# Mutating a minibinder against a DUF6883 protein

The target was a DUF6883 domain-containing protein from Chloroflexota.

Target sequence: MMDSAGGDAMKLPNAENARIEPAKITNYLLSLDSERGRSKAKFFMEFGFHREEWQRLMNTLLVHGGNHDVTRVIETQHGTKFTVEGAIQTPDGRNPLVRTVWMIYHGSDVPWLITAHPRRR

Starting binder: NREELERLERMIRLFIRATIRFIKTLIRKLKSGSGLSEEERAADIRRIERNKKSLKRLRAAQAAVRAALQ

Backbone model:
Amino acid sequence: MMDSAGGDAMKLPNAENARIEPAKITNYLLSLDSERGRSKAKFFMEFGFHREEWQRLMNTLLVHGGNHDVTRVIETQHGTKFTVEGAIQTPDGRNPLVRTVWMIYHGSDVPWLITAHPRRR
Amino acid sequence: NREELERLERMIRLFIRATIRFIKTLIRKLKSGSGLSEEERAADIRRIERNKKSLKRLRAAQAAVRAALQ
């Protein structure tokens, strides 16, 4: 039910149309061979995600982007970045806190996933 | 502190801009009319109304933060 304090005001704009490039999952977030993504891949795999079922992580991150509050907005040369923070639904049920980062490029209204990682202190 | 309030004001301002842009996109979609079922149209109208309410709340929050920055 609606909560006036936590309503739609601070959600990722146009989240129902958000997109993730499959290579962002297969070649970065679930790739132990990616130098920049390796620690993220270890994290997601520890919580039950597998490269063989990469679509499961993609769908989970799309849900995350639409269901949690935006905590940071940054204007960049290429568009506006939105950081979303909240628990993800993991296969093992531990549901850790994650940040997802989304870009809405100039001239578009569609959010695209840039990255995802554990929430740090 | 002042720095945190300035970041919050910037965040709200960018949210307002994105919300307005989304409302405009929905209005254009409804005016074109092409290919929309009655249910899709009704859903988009409800979406516009929700975002207008959100916009009102965002503008109130922006005003409060700006006043605190005085």
């Amino acid at each position: 039910m609606m909560d006036s304090a936590g309503g739609d005001a601070m959600k990722l704009p146009n989240a129902e149309n958000a997109r993730i490039e499959p290579a962002k999952i297969t070649n970065y977030l679930l790739s132990l061979d990616s130098e920049r993504g390796r620690s993220k891949a270890k994290f997601f795999m520890e919580f039950g995600f597998h490269r063989e079922e990469w679509q499961r992580l993609m769908n989970t991150l799309l849900v995350h982007g639409g269901n949690h509050d935006v905590t940071r907005v940054i204007e960049t040369q290429h568009g506006t970045k939105f950081t979303v923070e909240g628990a993800i639904q993991t296969p093992d049920g531990r549901n850790p806190l994650v940040r997802t980062v989304w870009m809405i490029y100039h001239g578009s209204d569609v959010p695209w996933l840039i990255t995802a990682h554990p929430r740090r202190r | 502190n002042r720095e945190e309030l300035e970041r919050l004001e910037r965040m709200i301002r960018l949210f307002i801009r994105a919300t307005i842009r989304f409302i405009k996109t929905l209005i254009r979609k409804l005016k074109s009319g092409s290919g929309l079922s009655e249910e899709e149209r009704a859903a988009d109208i409800r979406r516009i109304e929700r975002n207008k309410k959100s916009l009102k709340r965002l503008r109130a929050a922006q005003a409060a933060v700006r006043a605190a920055l005085q």

All structures and binding outcomes here were predicted by computer, not measured.

## Round 1: Positions 14, 18 and 50

Together, p.Leu14Asp, p.Ala18Asn and p.Arg50His were predicted to weaken binding relative to the starting design, which remained the reference. The binder's Leu14 had rested against target Val73 and Glu75, Ala18 had grazed target Phe82, and Arg50 had no regular partner. The variant could not be placed reliably, but polar groups at 14 and 18 may have suited that partly hydrophobic surface poorly.

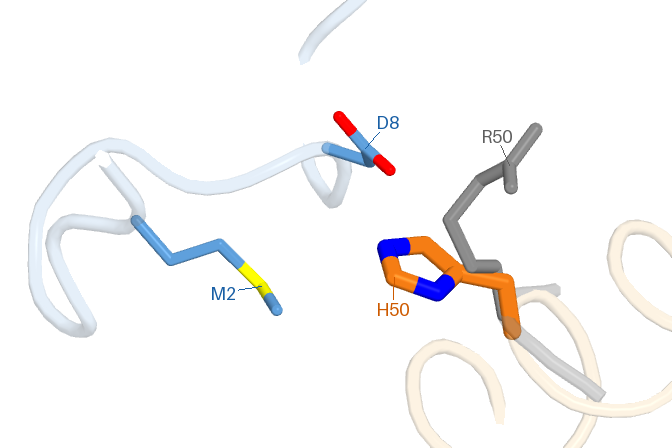
The p.Arg50His site overlaid on the reference pose, with the old side chain gray, the new one orange, and target Met2 and Asp8 blue. These views use one predicted model apiece and draw its polar contacts as dashes; the text follows the consensus of the predictions, so the two can differ.

## Round 2: Position 47

The calculation disfavored p.Arg47Tyr. The binder's Arg47 had formed a salt bridge with target Glu16, which neutral tyrosine cannot do. Losing the charge was a plausible cause, although the variant's pose was uncertain.

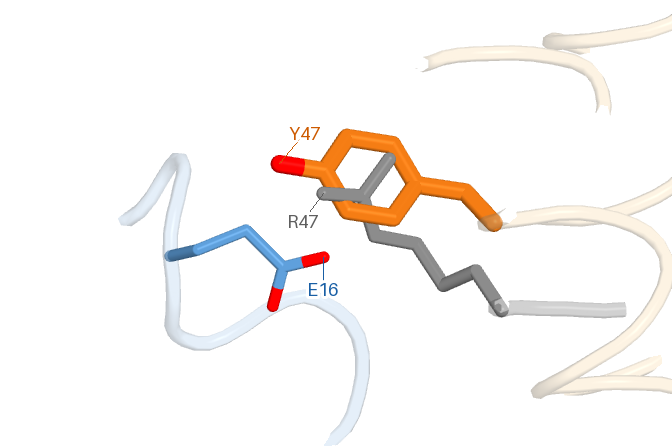
The p.Arg47Tyr mutation beside target Glu16.

## Round 3: Position 58

The mutation p.Leu58Tyr was predicted to destabilize the complex. The binder's Leu58 had only brushed target Ala9 and Met10, and with no dependable pose for the variant, the contacts left this result unexplained.

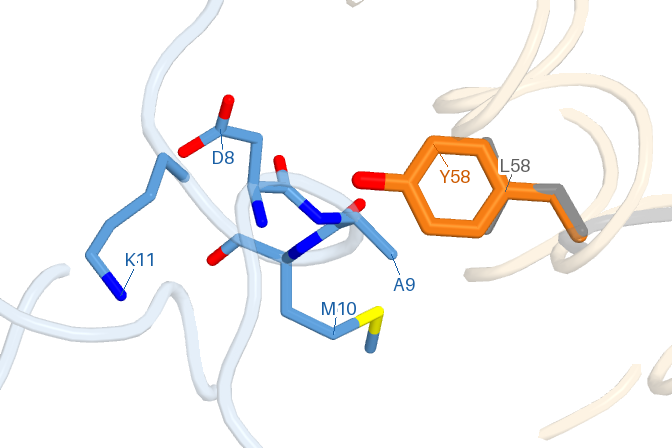
The p.Leu58Tyr mutation overlaid on the reference pose, near target Asp8 through Lys11.

## Round 4: Positions 15 and 57

Pairing p.Phe15Arg with p.Arg57Tyr was predicted to weaken binding. The binder's Phe15 had nestled among target Met10, Lys11, Pro13, Val70 and Val73, whereas its Arg57 only skimmed a target loop. No trustworthy pose emerged, but placing a charge in the mostly nonpolar pocket around position 15 was probably costly.

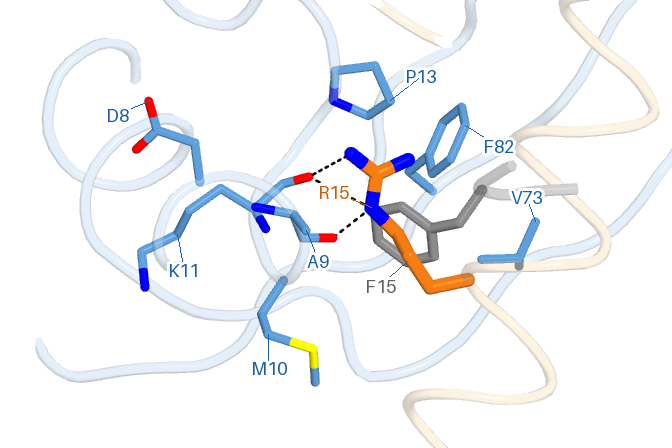
The p.Phe15Arg mutation with target Met10, Pro13, Val73 and Phe82.

## Round 5: Positions 22, 47 and 54

The combination of p.Phe22Tyr, p.Arg47Leu and p.Ser54Phe was disfavored by the calculation. In the reference, Phe22 touched target Asn14, Arg47 paired with target Glu16, and Ser54 had no consistent contact. The variant's placement was unclear, and the missing charge at 47 was only one possible cause.

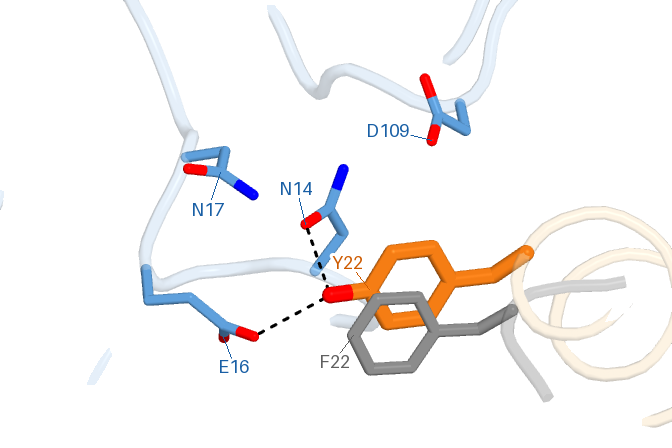
The p.Phe22Tyr mutation near target Asn14, Glu16, Asn17 and Asp109.

## Round 6: Position 19

On its own, p.Thr19Ile was predicted to strengthen binding, and the variant became the reference. Neither side chain at this site in the first helix consistently touched the target. Elsewhere, the binder's Met11 gained contact with target Arg72, and its Arg47 settled against target Glu16, suggesting an indirect effect.

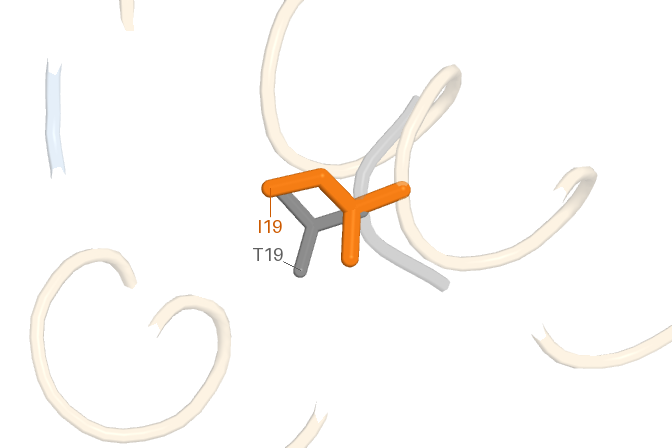
The p.Thr19Ile mutation, with no target residue near enough to draw.

## Round 7: Positions 9 and 57

Combining p.Glu9Arg and p.Arg57Ser left predicted binding about the same, so neither was kept. Binder position 9 made no lasting contact either way. Serine at 57 gave up arginine's packing against target Gly6 and Ala9 for marginal contacts, suggesting that this packing mattered little.

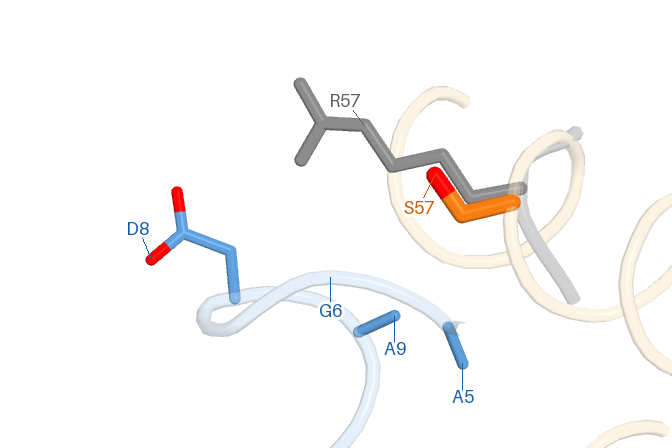
The p.Arg57Ser mutation beside target Ala5, Gly6, Asp8 and Ala9.

## Round 8: Positions 11, 22 and 54

The set p.Met11Ile, p.Phe22Trp and p.Ser54Arg was predicted to destabilize the complex. The binder's Met11 had lain against target Met10, Arg72 and Val73, but isoleucine scarcely reached target Met10 and Thr71. The new Trp22 added target Pro13, and Arg54 hydrogen-bonded to the target backbone at Ala9 and Lys11. Lost packing at 11 may have outweighed those gains.

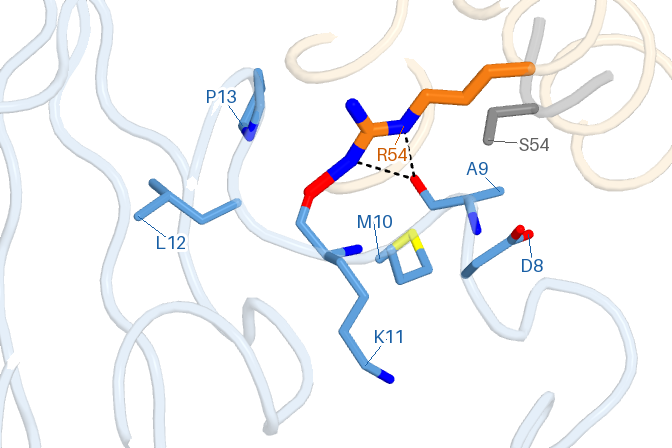
The p.Ser54Arg mutation alongside target Asp8 through Pro13.

## Round 9: Positions 15, 54 and 57

The calculation favored p.Phe15Met, p.Ser54Ala and p.Arg57Ser, and all were carried forward. The binder's Met15 kept most of phenylalanine's neighbors but traded target Lys11 for Phe82, while Ala54 and Ser57 only grazed the target. Flexible methionine may have fitted the hydrophobic pocket better, though alanine's preference for helices could also have helped.

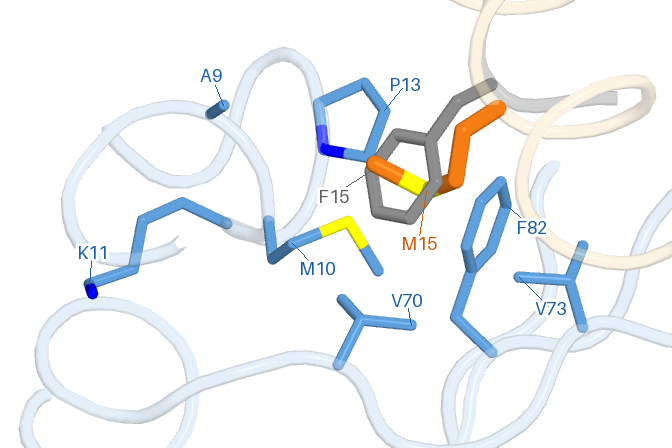
The p.Phe15Met mutation among target Met10, Pro13, Val70, Val73 and Phe82.

## Round 10: Position 60

Predicted binding was essentially unchanged by p.Ala60Glu, and the reference stood. Neither alanine nor glutamate at this site in the second helix held a contact with the target.

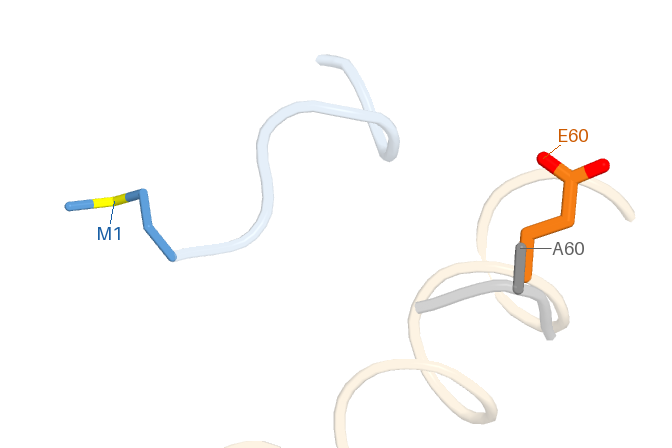
The p.Ala60Glu mutation with target Met1.

## Round 11: Positions 11 and 61

Together, p.Met11Arg and p.Ala61Lys were predicted to stabilize the complex, giving a new reference. The binder's Arg11 gave up target Arg72 and Val73, kept Met10 and Thr71, and hydrogen-bonded to the backbone of target Val70. Arginine can pack with its long stem while its tip donates hydrogen bonds, which may have suited this spot. The binder's Lys61 merely brushed target Gly6, and its Arg21 gained a hydrogen bond to target Thr80.

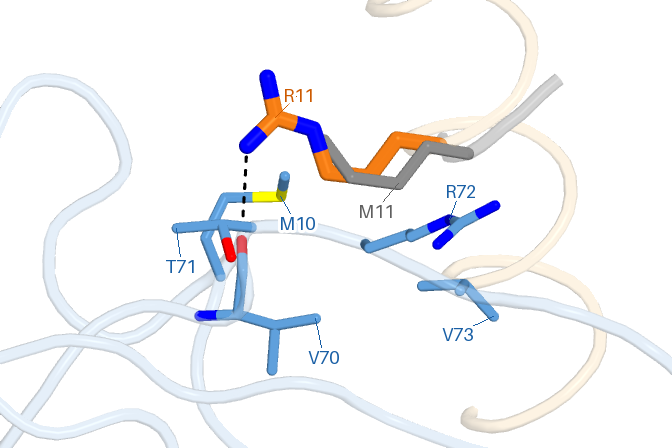
The p.Met11Arg mutation with target Met10 and Val70 through Val73.

## Round 12: Positions 11, 14, 47 and 61

A variant carrying p.Arg11Pro, p.Leu14Val, p.Arg47Gln and p.Lys61Tyr was predicted to weaken binding. The binder shifted: Pro11 lost arginine's backbone hydrogen bond, and Gln47 exchanged the salt bridge to target Glu16 for a hydrogen bond to target Asn17. Its Val14 kept leucine's partners, and Tyr61 lay against target Gly6, Ala9 and Met10. Proline may also have distorted the first helix, but no mutation could be singled out.

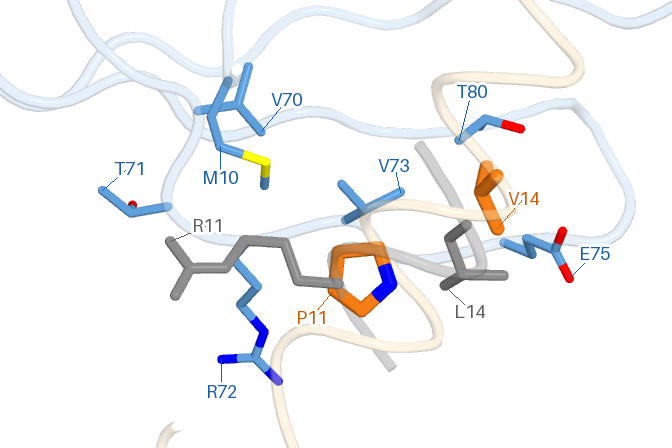
The p.Arg11Pro and p.Leu14Val mutations near target Met10, Thr71, Val73 and Glu75.

## Round 13: Positions 15 and 57

The pair p.Met15Tyr and p.Ser57Asn was predicted to weaken binding greatly. The binder's Tyr15 lost target Val70 and hydrogen-bonded to the backbone of target Lys11, while Asn57 had no stable partner. The pose moved, perhaps because the pocket could not otherwise accommodate a rigid ring with a polar tip.

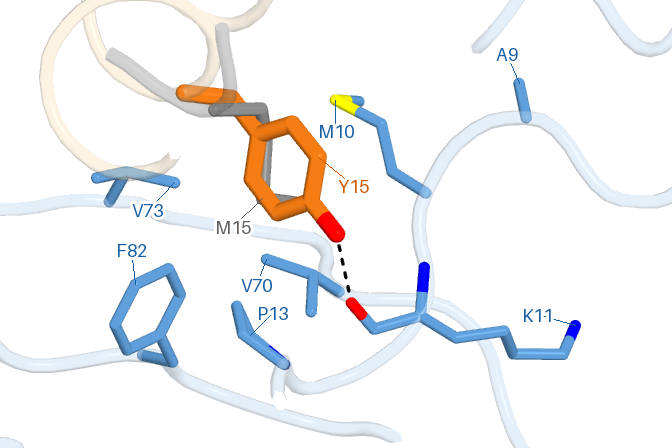
The p.Met15Tyr mutation among target Met10, Lys11, Pro13, Val70, Val73 and Phe82.

## Round 14: Positions 22, 29, 50 and 64

The mutations p.Phe22Ile, p.Lys29Arg, p.Arg50Lys and p.Ala64Lys were favored by the calculation and entered the reference. The binder's Ile22 kept target Asp109 and swapped polar Asn14 for Ile104, plausibly a better hydrophobic match. Its Lys50 preserved a salt bridge to target Glu16, although Arg47 lost its own, and positions 29 and 64 stayed unengaged. The binder's Ile12 and Ile19 also gained target Met10 and Pro13, respectively, so the benefit may have been spread along the helix.

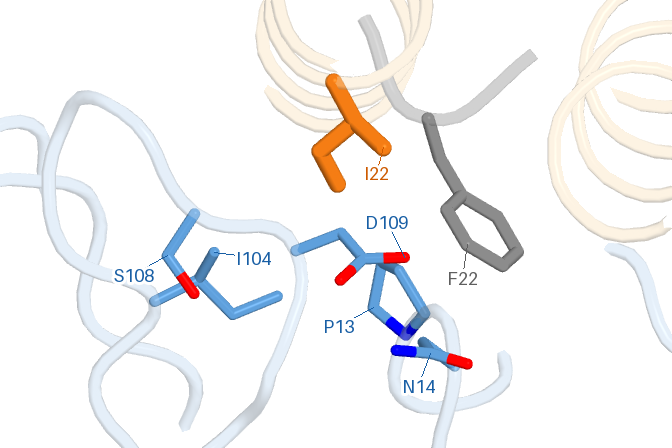
The p.Phe22Ile mutation near target Asn14, Ile104 and Asp109.

## Round 15: Position 11

With p.Arg11Leu, predicted binding held about level, so arginine stayed. The reference's Arg11 by now hydrogen-bonded to the backbone of target Thr71. Leucine lacked that bond but packed more broadly, across target Met10 and Val70 through Val73, which may have compensated.

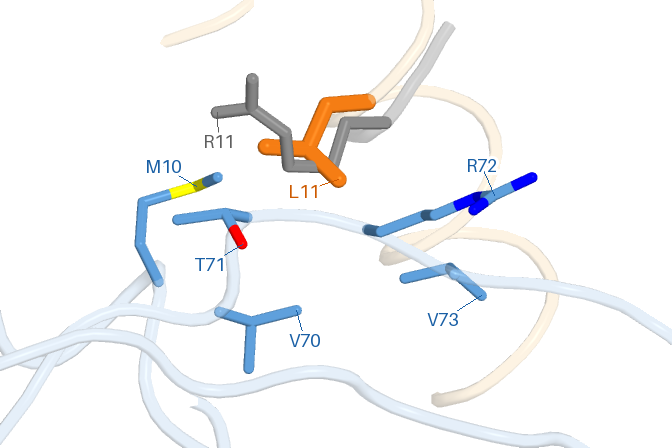
The p.Arg11Leu mutation with target Met10 and Val70 through Val73.

## Round 16: Position 50

The calculation was indifferent to p.Lys50Arg, which was not kept. Both side chains formed a salt bridge with target Glu16, suggesting that either positive residue served and that round 14's gain came from its other mutations.

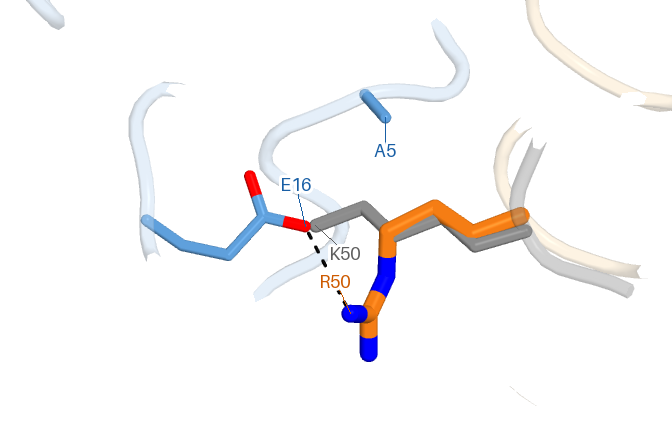
The p.Lys50Arg mutation with target Ala5 and Glu16.

## The resulting design

The design from round 14 was the best overall, predicted to bind far more strongly than the start. It carried p.Met11Arg, p.Phe15Met, p.Thr19Ile, p.Phe22Ile, p.Lys29Arg, p.Arg50Lys, p.Ser54Ala, p.Arg57Ser, p.Ala61Lys and p.Ala64Lys.

Final binder: NREELERLERRIRLMIRAIIRIIKTLIRRLKSGSGLSEEERAADIRRIEKNKKALKSLRAKQAKVRAALQ

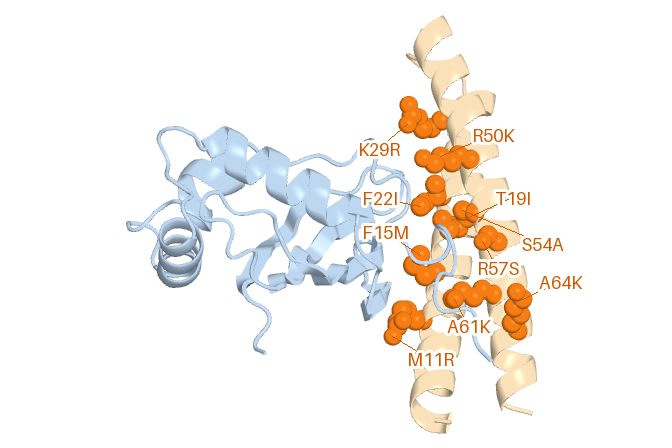
The final complex, with the target pale blue, the binder pale orange and the mutated side chains as orange spheres.

## What this target wants from a binder

The predictions favored a hydrophobic face on the binder's first helix. In the confidently modelled final interface, Met15 sat among target Met10, Pro13, Val70, Val73 and Phe82. Around it, the binder's Leu14 met target Val73, Ala18 met target Phe82, Ile19 met target Pro13, and Ile22 met target Ile104. Position 11 did about equally well with arginine or leucine. Of the retained mutations, only p.Thr19Ile showed a predicted benefit in isolation.

The favored design also matched the target's acidic residues with positive charges: binder Arg17 and Arg21 with target Glu75, Arg47 with target Asp109, and lysine or arginine at 50 with target Glu16. Binder positions 9, 57 and 60 tolerated some change.

The calculations argued against tyrosine at 47 or 58. With less certainty, because other mutations came along, they also disfavored arginine or tyrosine at 15, polar residues at 14 and 18, isoleucine or proline at 11, and leucine or glutamine at 47.